Designing a nanobody against a Pseudonocardiaceae guanylate cyclase domain-containing protein

Target sequence, possibly one domain of the protein: MGLEPISRAVLVVDVEKSSERHDREKVELREALYQVLHSGLEAAGLPAERYRLDDLGDGVLAVVDSEVLPLLDPLLEVAVDGLARFNARRDPVSWLRLRFGVHFGLIARDAHGWVGDDVTTAFRIVNGEGVKSVLRAAARAQSVVVVSDAVYRSVVRPGYRGLRAASYRQIHDGGRQVWVRVPGYAEPPVPAEDARPPAPVAAEQAAKSISISTANGNVFAADTIGHVDARTGLGGAP

Starting nanobody, numbered sequentially rather than by an antibody scheme: QVQLQESGGGLVQAGGSLRLSCAASGSVTIIDQAGWYRQAPGKQREFVAISLIRATWSAGSVKGRFTISRDNAKNTVYLQMNSLEPEDTAVYYCNVNIGWDSYWGQGTQVTVSA

Predicted structure:
Amino acid sequence: MGLEPISRAVLVVDVEKSSERHDREKVELREALYQVLHSGLEAAGLPAERYRLDDLGDGVLAVVDSEVLPLLDPLLEVAVDGLARFNARRDPVSWLRLRFGVHFGLIARDAHGWVGDDVTTAFRIVNGEGVKSVLRAAARAQSVVVVSDAVYRSVVRPGYRGLRAASYRQIHDGGRQVWVRVPGYAEPPVPAEDARPPAPVAAEQAAKSISISTANGNVFAADTIGHVDARTGLGGAP
Amino acid sequence: QVQLQESGGGLVQAGGSLRLSCAASGSVTIIDQAGWYRQAPGKQREFVAISLIRATWSAGSVKGRFTISRDNAKNTVYLQMNSLEPEDTAVYYCNVNIGWDSYWGQGTQVTVSA
Repeated sequence: MGLEPISRAVLVVDVEKSSERHDREKVELREALYQVLHSGLEAAGLPAERYRLDDLGDGVLAVVDSEVLPLLDPLLEVAVDGLARFNARRDPVSWLRLRFGVHFGLIARDAHGWVGDDVTTAFRIVNGEGVKSVLRAAARAQSVVVVSDAVYRSVVRPGYRGLRAASYRQIHDGGRQVWVRVPGYAEPPVPAEDARPPAPVAAEQAAKSISISTANGNVFAADTIGHVDARTGLGGAP
Repeated sequence: QVQLQESGGGLVQAGGSLRLSCAASGSVTIIDQAGWYRQAPGKQREFVAISLIRATWSAGSVKGRFTISRDNAKNTVYLQMNSLEPEDTAVYYCNVNIGWDSYWGQGTQVTVSA
């Protein structure tokens, strides 16, 4: 079919550290990912005709004929709960940990899949180093949710369905402003590398700290084995 | 523009096997997503198995017993059902998605006797 775009919601789900796992473990984790995602789709009232899934190996792209709000609640709430149930009988070192990215926009279909700038945006926000670092800092969490600025402004900031804007922190990641939430945390933790004090420009740092005050400056520690960071030991628990 | 013909249902004793087929005809291009769903009397339609372009998976209740597959040259989707149990008794429906168009079969009855 042609490349004429249509408007859709986009959810990208990626598995943390997928490349570091053995093949049998990868199969088990992918099955759990699909079960968790399918439960969320059902809870959102989205039958098979309203979504298209594309397997990415270490994640899934979901293109959904829906408003974006149902993806945040109930889809992701049910998915997060299902993830917790899957992990409940596992040691934390073996947990399935997921990054969820939510965006919307114009999507097209070509011979090889779903394409367009808004698909690319969804992939970029979920794979941003800032988002990955937030999940790494959240040692007791099993997922992180990142939404585009457009999604945040449209449904999170207004608080539809009781979505809590206070649970999201704005971060600048890969040249984009995005918003992150960590299920199970009242506020996303600040990764140790983001908690480092800036070099000696105190006035400039104060202005930056004020503009991102929701980021919470508690941190971080020496996170690398065998190295206590010369940074003042701010790797506190989130 | 696409028509689905399901076949392969019927009566079988517990422990037996059946293979359902869902043949798509008409303006079939690339099948993006195909699946099998079932509905027992008095219950809502439930997911059984799905085939994406690069992956398949099945509902937990049929894992290890049911396998979805497809033959793209024949535009046909299959459900191999092994070790059938009376609880598998239902009308089975095929779903085929091509781009944003979605098609459903009429359903085929599977009855598993004790």

All structures and binding effects described here are predicted by computation, not measured.

Step 1. Q: With the starting design as the reference, what does p.Gln33Phe do in the binder's CDR1? A: It is predicted to destabilize the complex severely. Gln33 rests against target Tyr51 and hydrogen-bonds to the backbone of Tyr51 and Leu53. Phenylalanine's side chain cannot make those bonds, which may explain why no reliable binding arrangement emerges.

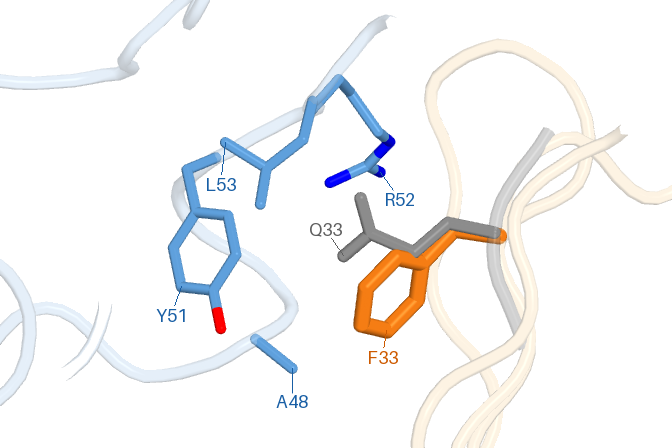
The p.Gln33Phe variant overlaid on the reference pose near target Tyr51 and Leu53, with the old side chain gray, the new one orange and target residues blue. Only one of the repeated predictions is pictured each time, with dashes for its possible hydrogen bonds; only those that persist from model to model count as bonds in the text.

Step 2. Q: How does p.Arg54Tyr fare in CDR2? A: It ranks far worse. The binder's Arg54 forms a salt bridge with target Asp54 and a hydrogen bond to the backbone of Asp55. The variant's placement is uncertain, but a neutral tyrosine is probably a poor partner for this acidic patch.

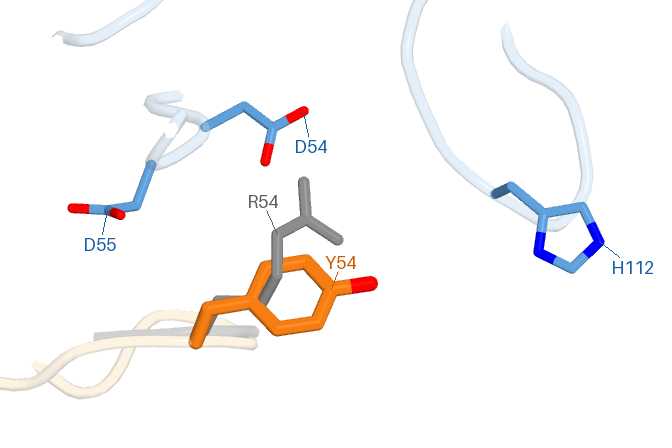
The p.Arg54Tyr variant overlaid on the reference pose, beside target Asp54 and Asp55.

Step 3. Q: What follows from p.Asn97Leu in CDR3? A: The variant is predicted to bind much more weakly. Asn97 hydrogen-bonds to the backbone of target Ala48 and leans on Arg52. Leucine is similar in size but has no amide, and that loss may be why the model cannot settle on a complex.

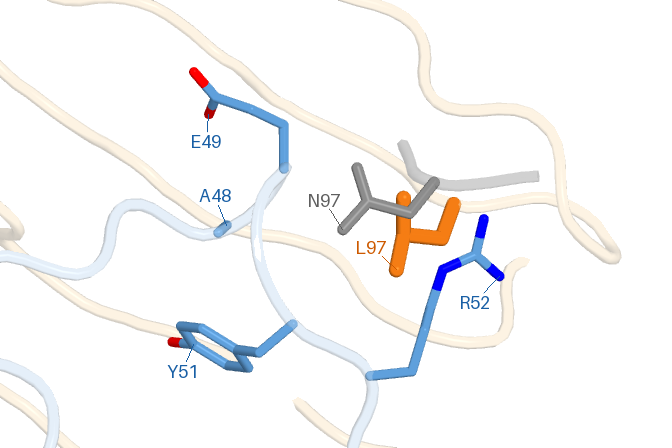
The p.Asn97Leu swap with target Ala48, Tyr51 and Arg52.

Step 4. Q: Does p.Trp100Tyr change things in CDR3? A: Yes, it scores far below the reference. Trp100 nestles against target Ile6, Arg8, Val63 and Trp114, while its backbone bonds to Arg52. Tyrosine yields no trustworthy pose, perhaps because its smaller ring cannot cover this largely hydrophobic surface.

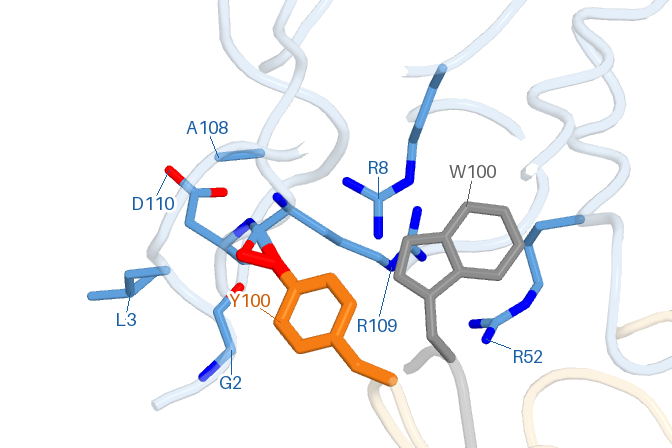
The p.Trp100Tyr swap with target Arg8, Arg52 and Arg109.

Step 5. Q: What about p.Gly99Leu, next door? A: It is expected to hurt badly. The backbone hydrogen bond from position 99 to target Arg52 survives, and the binder's Trp100 even gains contact with Arg109. These contacts do not explain the drop, though the loop may need glycine's small size or conformational freedom.

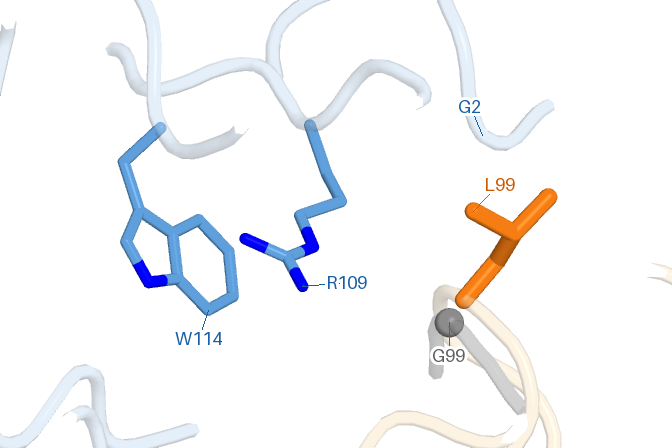
The p.Gly99Leu swap with target Arg109 and Trp114.

Step 6. Q: How does p.Leu52Phe compare in CDR2? A: It ranks much worse. Leu52 fits against Tyr34 on a target helix and Leu53 on a target strand. Phenylalanine is also hydrophobic, yet leaves the docking unresolved, suggesting that its larger, rigid ring suits this space poorly.

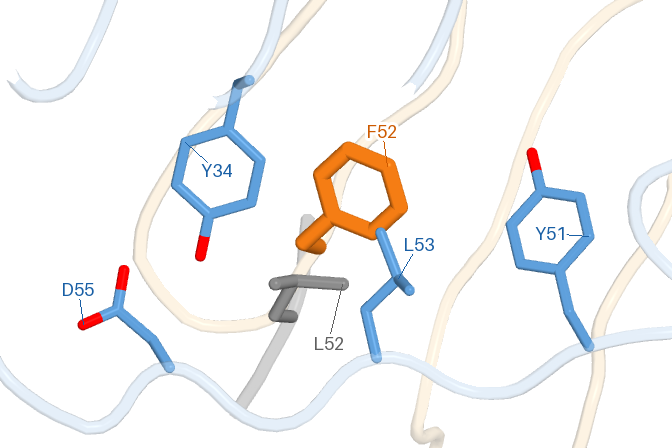
The p.Leu52Phe swap with target Tyr34 and Leu53.

Step 7. Q: What is the effect of p.Asp32Asn in CDR1? A: It is predicted to destabilize the complex greatly. Asp32 makes a salt bridge with target Arg109, whereas the asparagine variant has no dependable placement. Since the swap nearly preserves shape, the missing negative charge is the likely cause.

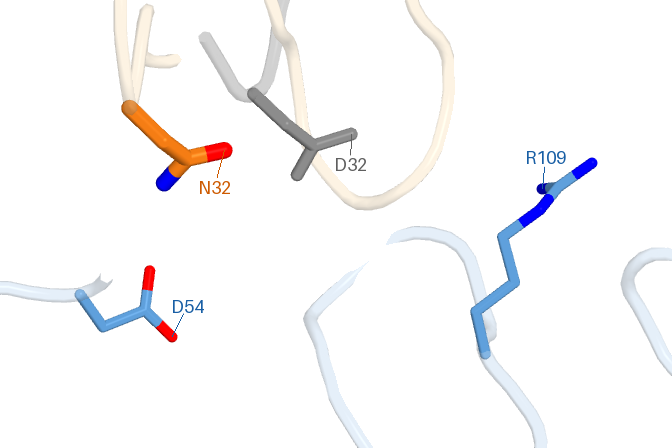
The p.Asp32Asn swap with target Asp54 and Arg109.

Step 8. Q: Back in CDR3, how does p.Trp100Leu perform? A: It scores far below the reference. Tryptophan spreads across target Ile6, Arg8, Val63 and Trp114, but leucine gives no credible complex. Together with step 4, this suggests that the site wants the broad indole ring, beyond merely something aromatic or greasy.

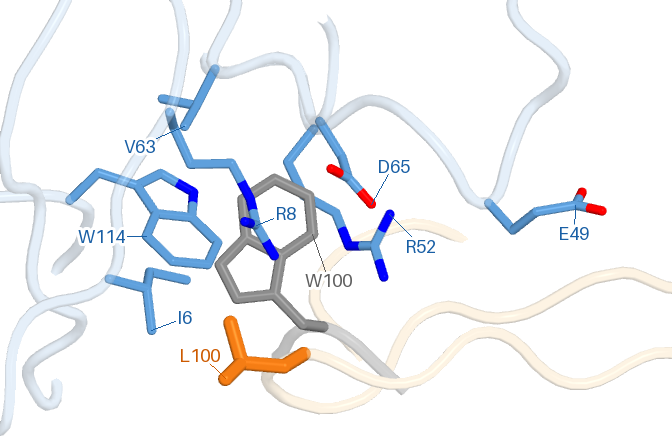
The p.Trp100Leu variant overlaid on the reference pose, near target Ile6, Arg8, Val63 and Trp114.

Step 9. Q: What happens with p.Trp57Thr in CDR2? A: Much weaker binding is predicted. Trp57 lies against Tyr34 and His38 on the target helix. Threonine keeps the Tyr34 contact but loses His38, presumably because it is too short to span them.

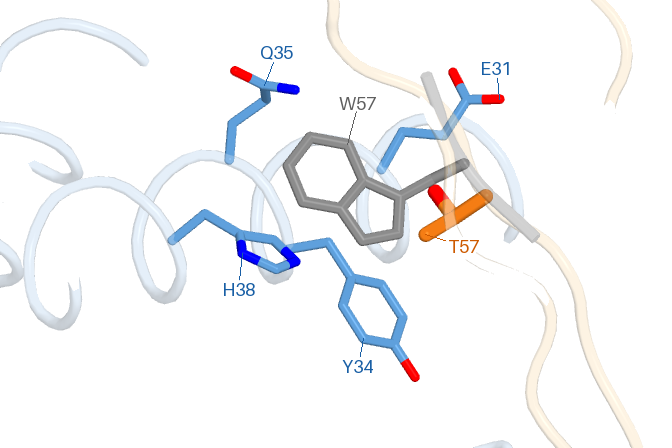
The p.Trp57Thr swap with target Tyr34 and His38.

Step 10. Q: And p.Trp57Phe, at the same position? A: This swap is also expected to hurt greatly. Tryptophan's contacts with target Tyr34 and His38 give way to an uncertain pose. An aromatic ring alone seems insufficient, and phenylalanine lacks both tryptophan's breadth and its polar ring nitrogen.

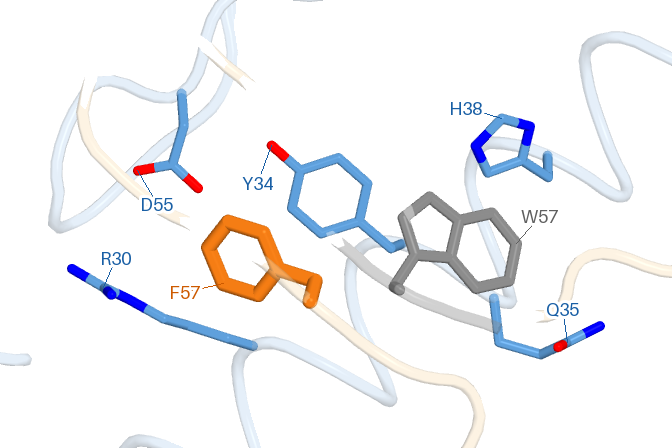
The p.Trp57Phe swap with target Tyr34, Gln35 and His38.

Step 11. Q: Where does p.Asp101Tyr, in CDR3, leave the design? A: It ranks about level with the reference and is not kept. Either residue hydrogen-bonds to target Arg52 through its backbone, which may be why such a different side chain is tolerated.

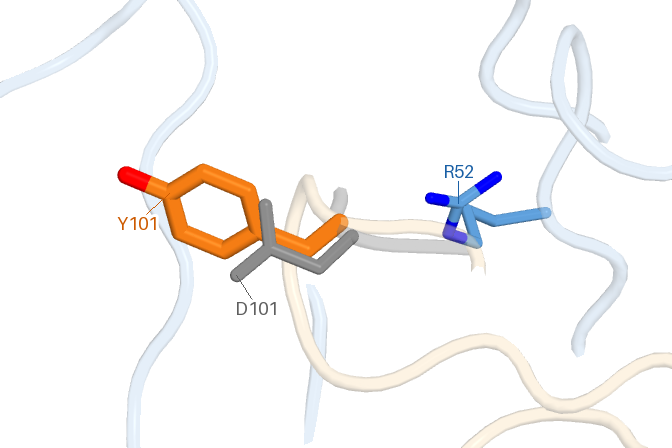
The p.Asp101Tyr swap beside target Arg52.

Step 12. Q: What does p.Ile53Phe bring to CDR2? A: The variant ranks far worse. Ile53 only grazes target Arg109, yet with phenylalanine the model finds no convincing way to dock. So faint a contact does not account for this, although the ring might disturb the loop carrying the binder's Leu52 and Arg54.

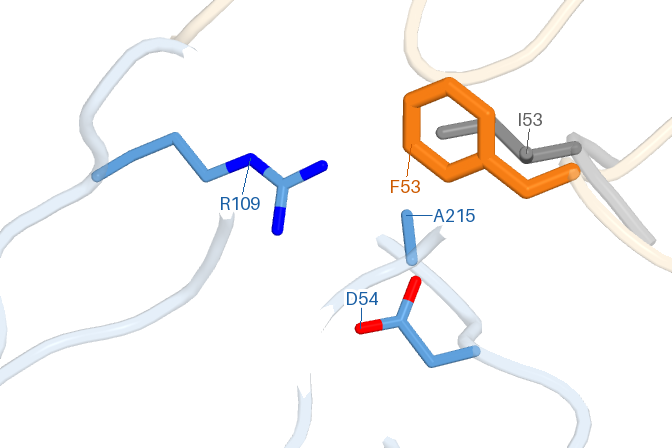
The p.Ile53Phe swap with target Asp54 and Arg109.

Step 13. Q: How does p.Trp57Tyr fare in CDR2? A: It is predicted to stabilize the complex and becomes the reference. Tyr57 retains the packing against target Tyr34 and His38, reaches Leu53 and adds a hydrogen bond to His38. The binder's Ser58 also gains a backbone hydrogen bond to target Gln35. Given the threonine and phenylalanine results, the benefit probably comes from combining a ring with a well-placed hydroxyl.

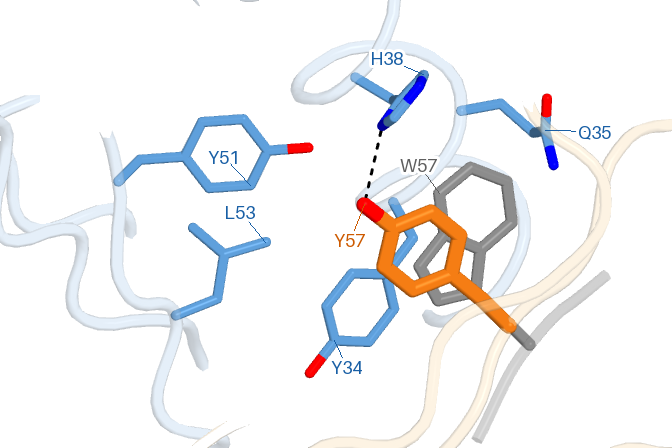
The p.Trp57Tyr swap with target Tyr34, Gln35, His38 and Leu53.

Step 14. Q: With Tyr57 in place, what does p.Ile30Phe do in CDR1? A: It scores far below the new reference. Ile30 brushes target Arg109 and Ala111, while Phe30 brushes only Arg109. Elsewhere, the binder's Asp32 loses its packing against target Trp114, Gln33 its packing against Tyr51, and Ser58 its bond to Gln35. The bulkier residue may shift how the whole binder sits.

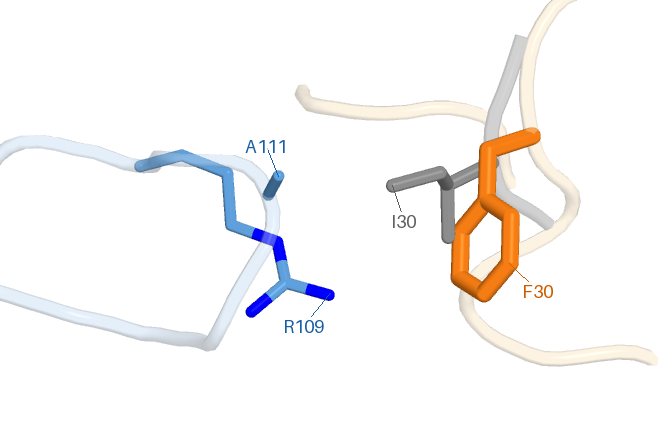
The p.Ile30Phe swap with target Arg109 and Ala111.

Step 15. Q: What comes of p.Asn95Met, at the base of CDR3? A: It is predicted to bind far more weakly. Asn95 makes only glancing contact with target Ala48, and the methionine variant cannot be placed with confidence. The contacts offer no clear reason.

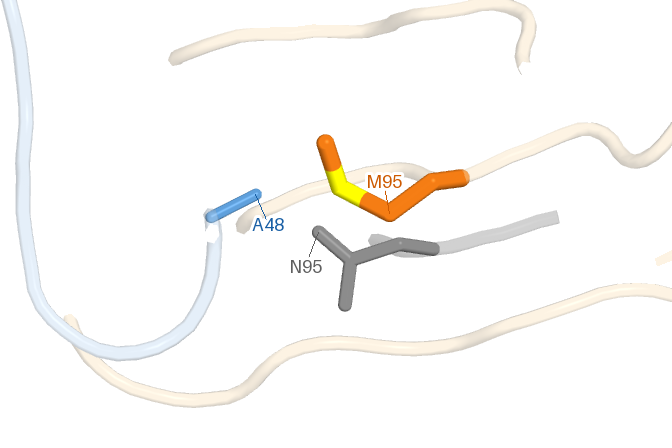
The p.Asn95Met swap beside target Ala48.

Step 16. Q: How does p.Asp32Arg compare in CDR1? A: It is expected to hurt severely. In the reference, Asp32 pairs with target Arg109 and rests on Trp114, whereas Arg32 puts a positive charge beside Arg109. Binder Gln33 also loses its packing against target Tyr51, Tyr57 its contact with Leu53, and Ser58 its bond to Gln35. Repulsion is a plausible cause and, with step 7, points to a need for negative charge here.

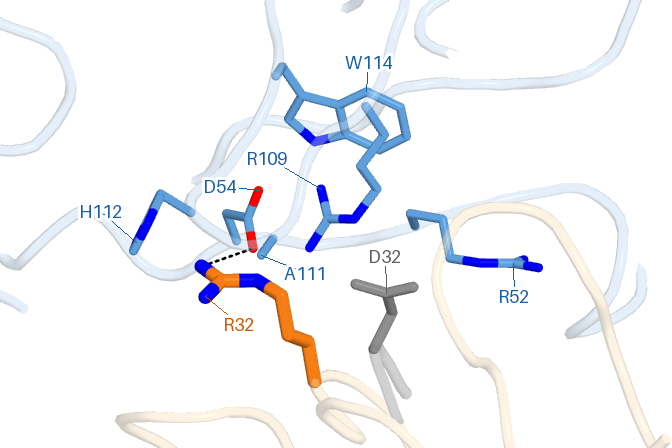
The p.Asp32Arg swap with target Arg109 and Trp114.

Step 17. Q: What does p.Asp101Tyr do in CDR3 now that the binder carries Tyr57? A: It ranks better and becomes the reference. The backbone bond from position 101 to target Arg52 persists. Neighboring Trp100 trades its packing against Arg52 for contact with target Ile107, while keeping its own backbone bond to Arg52. Tyr101 adds no contact itself, so it may act by resettling Trp100. The contrast with step 11 suggests that a swap's value can depend on the rest of the design.

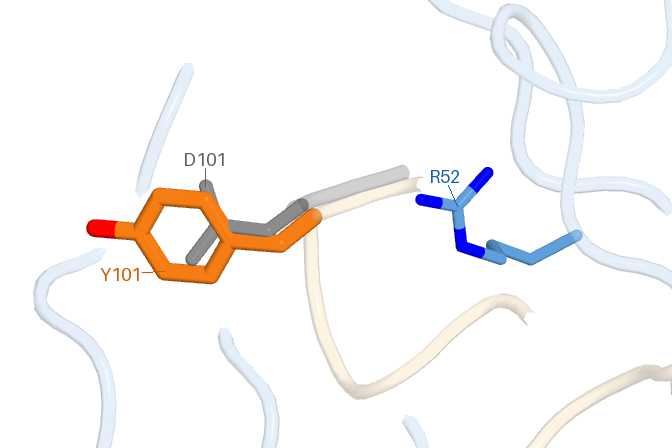
The p.Asp101Tyr swap in the Tyr57 design, beside target Arg52.

The best design carries p.Trp57Tyr and p.Asp101Tyr. It ranks far better than the start, and its interface is predicted with confidence.

Final sequence: QVQLQESGGGLVQAGGSLRLSCAASGSVTIIDQAGWYRQAPGKQREFVAISLIRATYSAGSVKGRFTISRDNAKNTVYLQMNSLEPEDTAVYYCNVNIGWYSYWGQGTQVTVSA

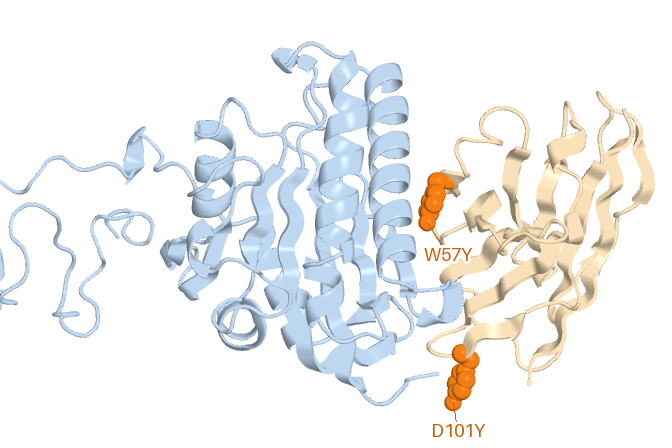
The whole final complex, with the target pale blue, the binder pale orange and the side chains that differ from the start shown as orange spheres.

What does this target want from a binder? The predictions favor complementary charges, with binder Asp32 facing target Arg109 and binder Arg54 facing target Asp54. They favor amides at binder positions 33 and 97 to bond with the target backbone at Tyr51, Leu53 and Ala48.

For packing, they favor binder Leu52 against target Tyr34 and Leu53, and binder Trp100 across target Ile6, Arg8, Val63, Ile107 and Trp114. At position 57 they prefer tyrosine, which both lies along the target helix and hydrogen-bonds to His38. The backbone of binder residues 99 to 101 holds target Arg52, with glycine preferred at 99 and tyrosine at 101 once Tyr57 is present. The framework residues Tyr37, Phe47 and Lys63 meet target Ala48, His38 and Glu31 respectively, but remain untested.

The predictions argue against removing or reversing the charges at binder positions 32 and 54, replacing the amides with hydrophobic groups, shrinking Trp100 or enlarging Leu52 and Gly99. They also discourage added bulk at Ile30, Ile53 and Asn95, where slight contact with the target does not mean room to spare.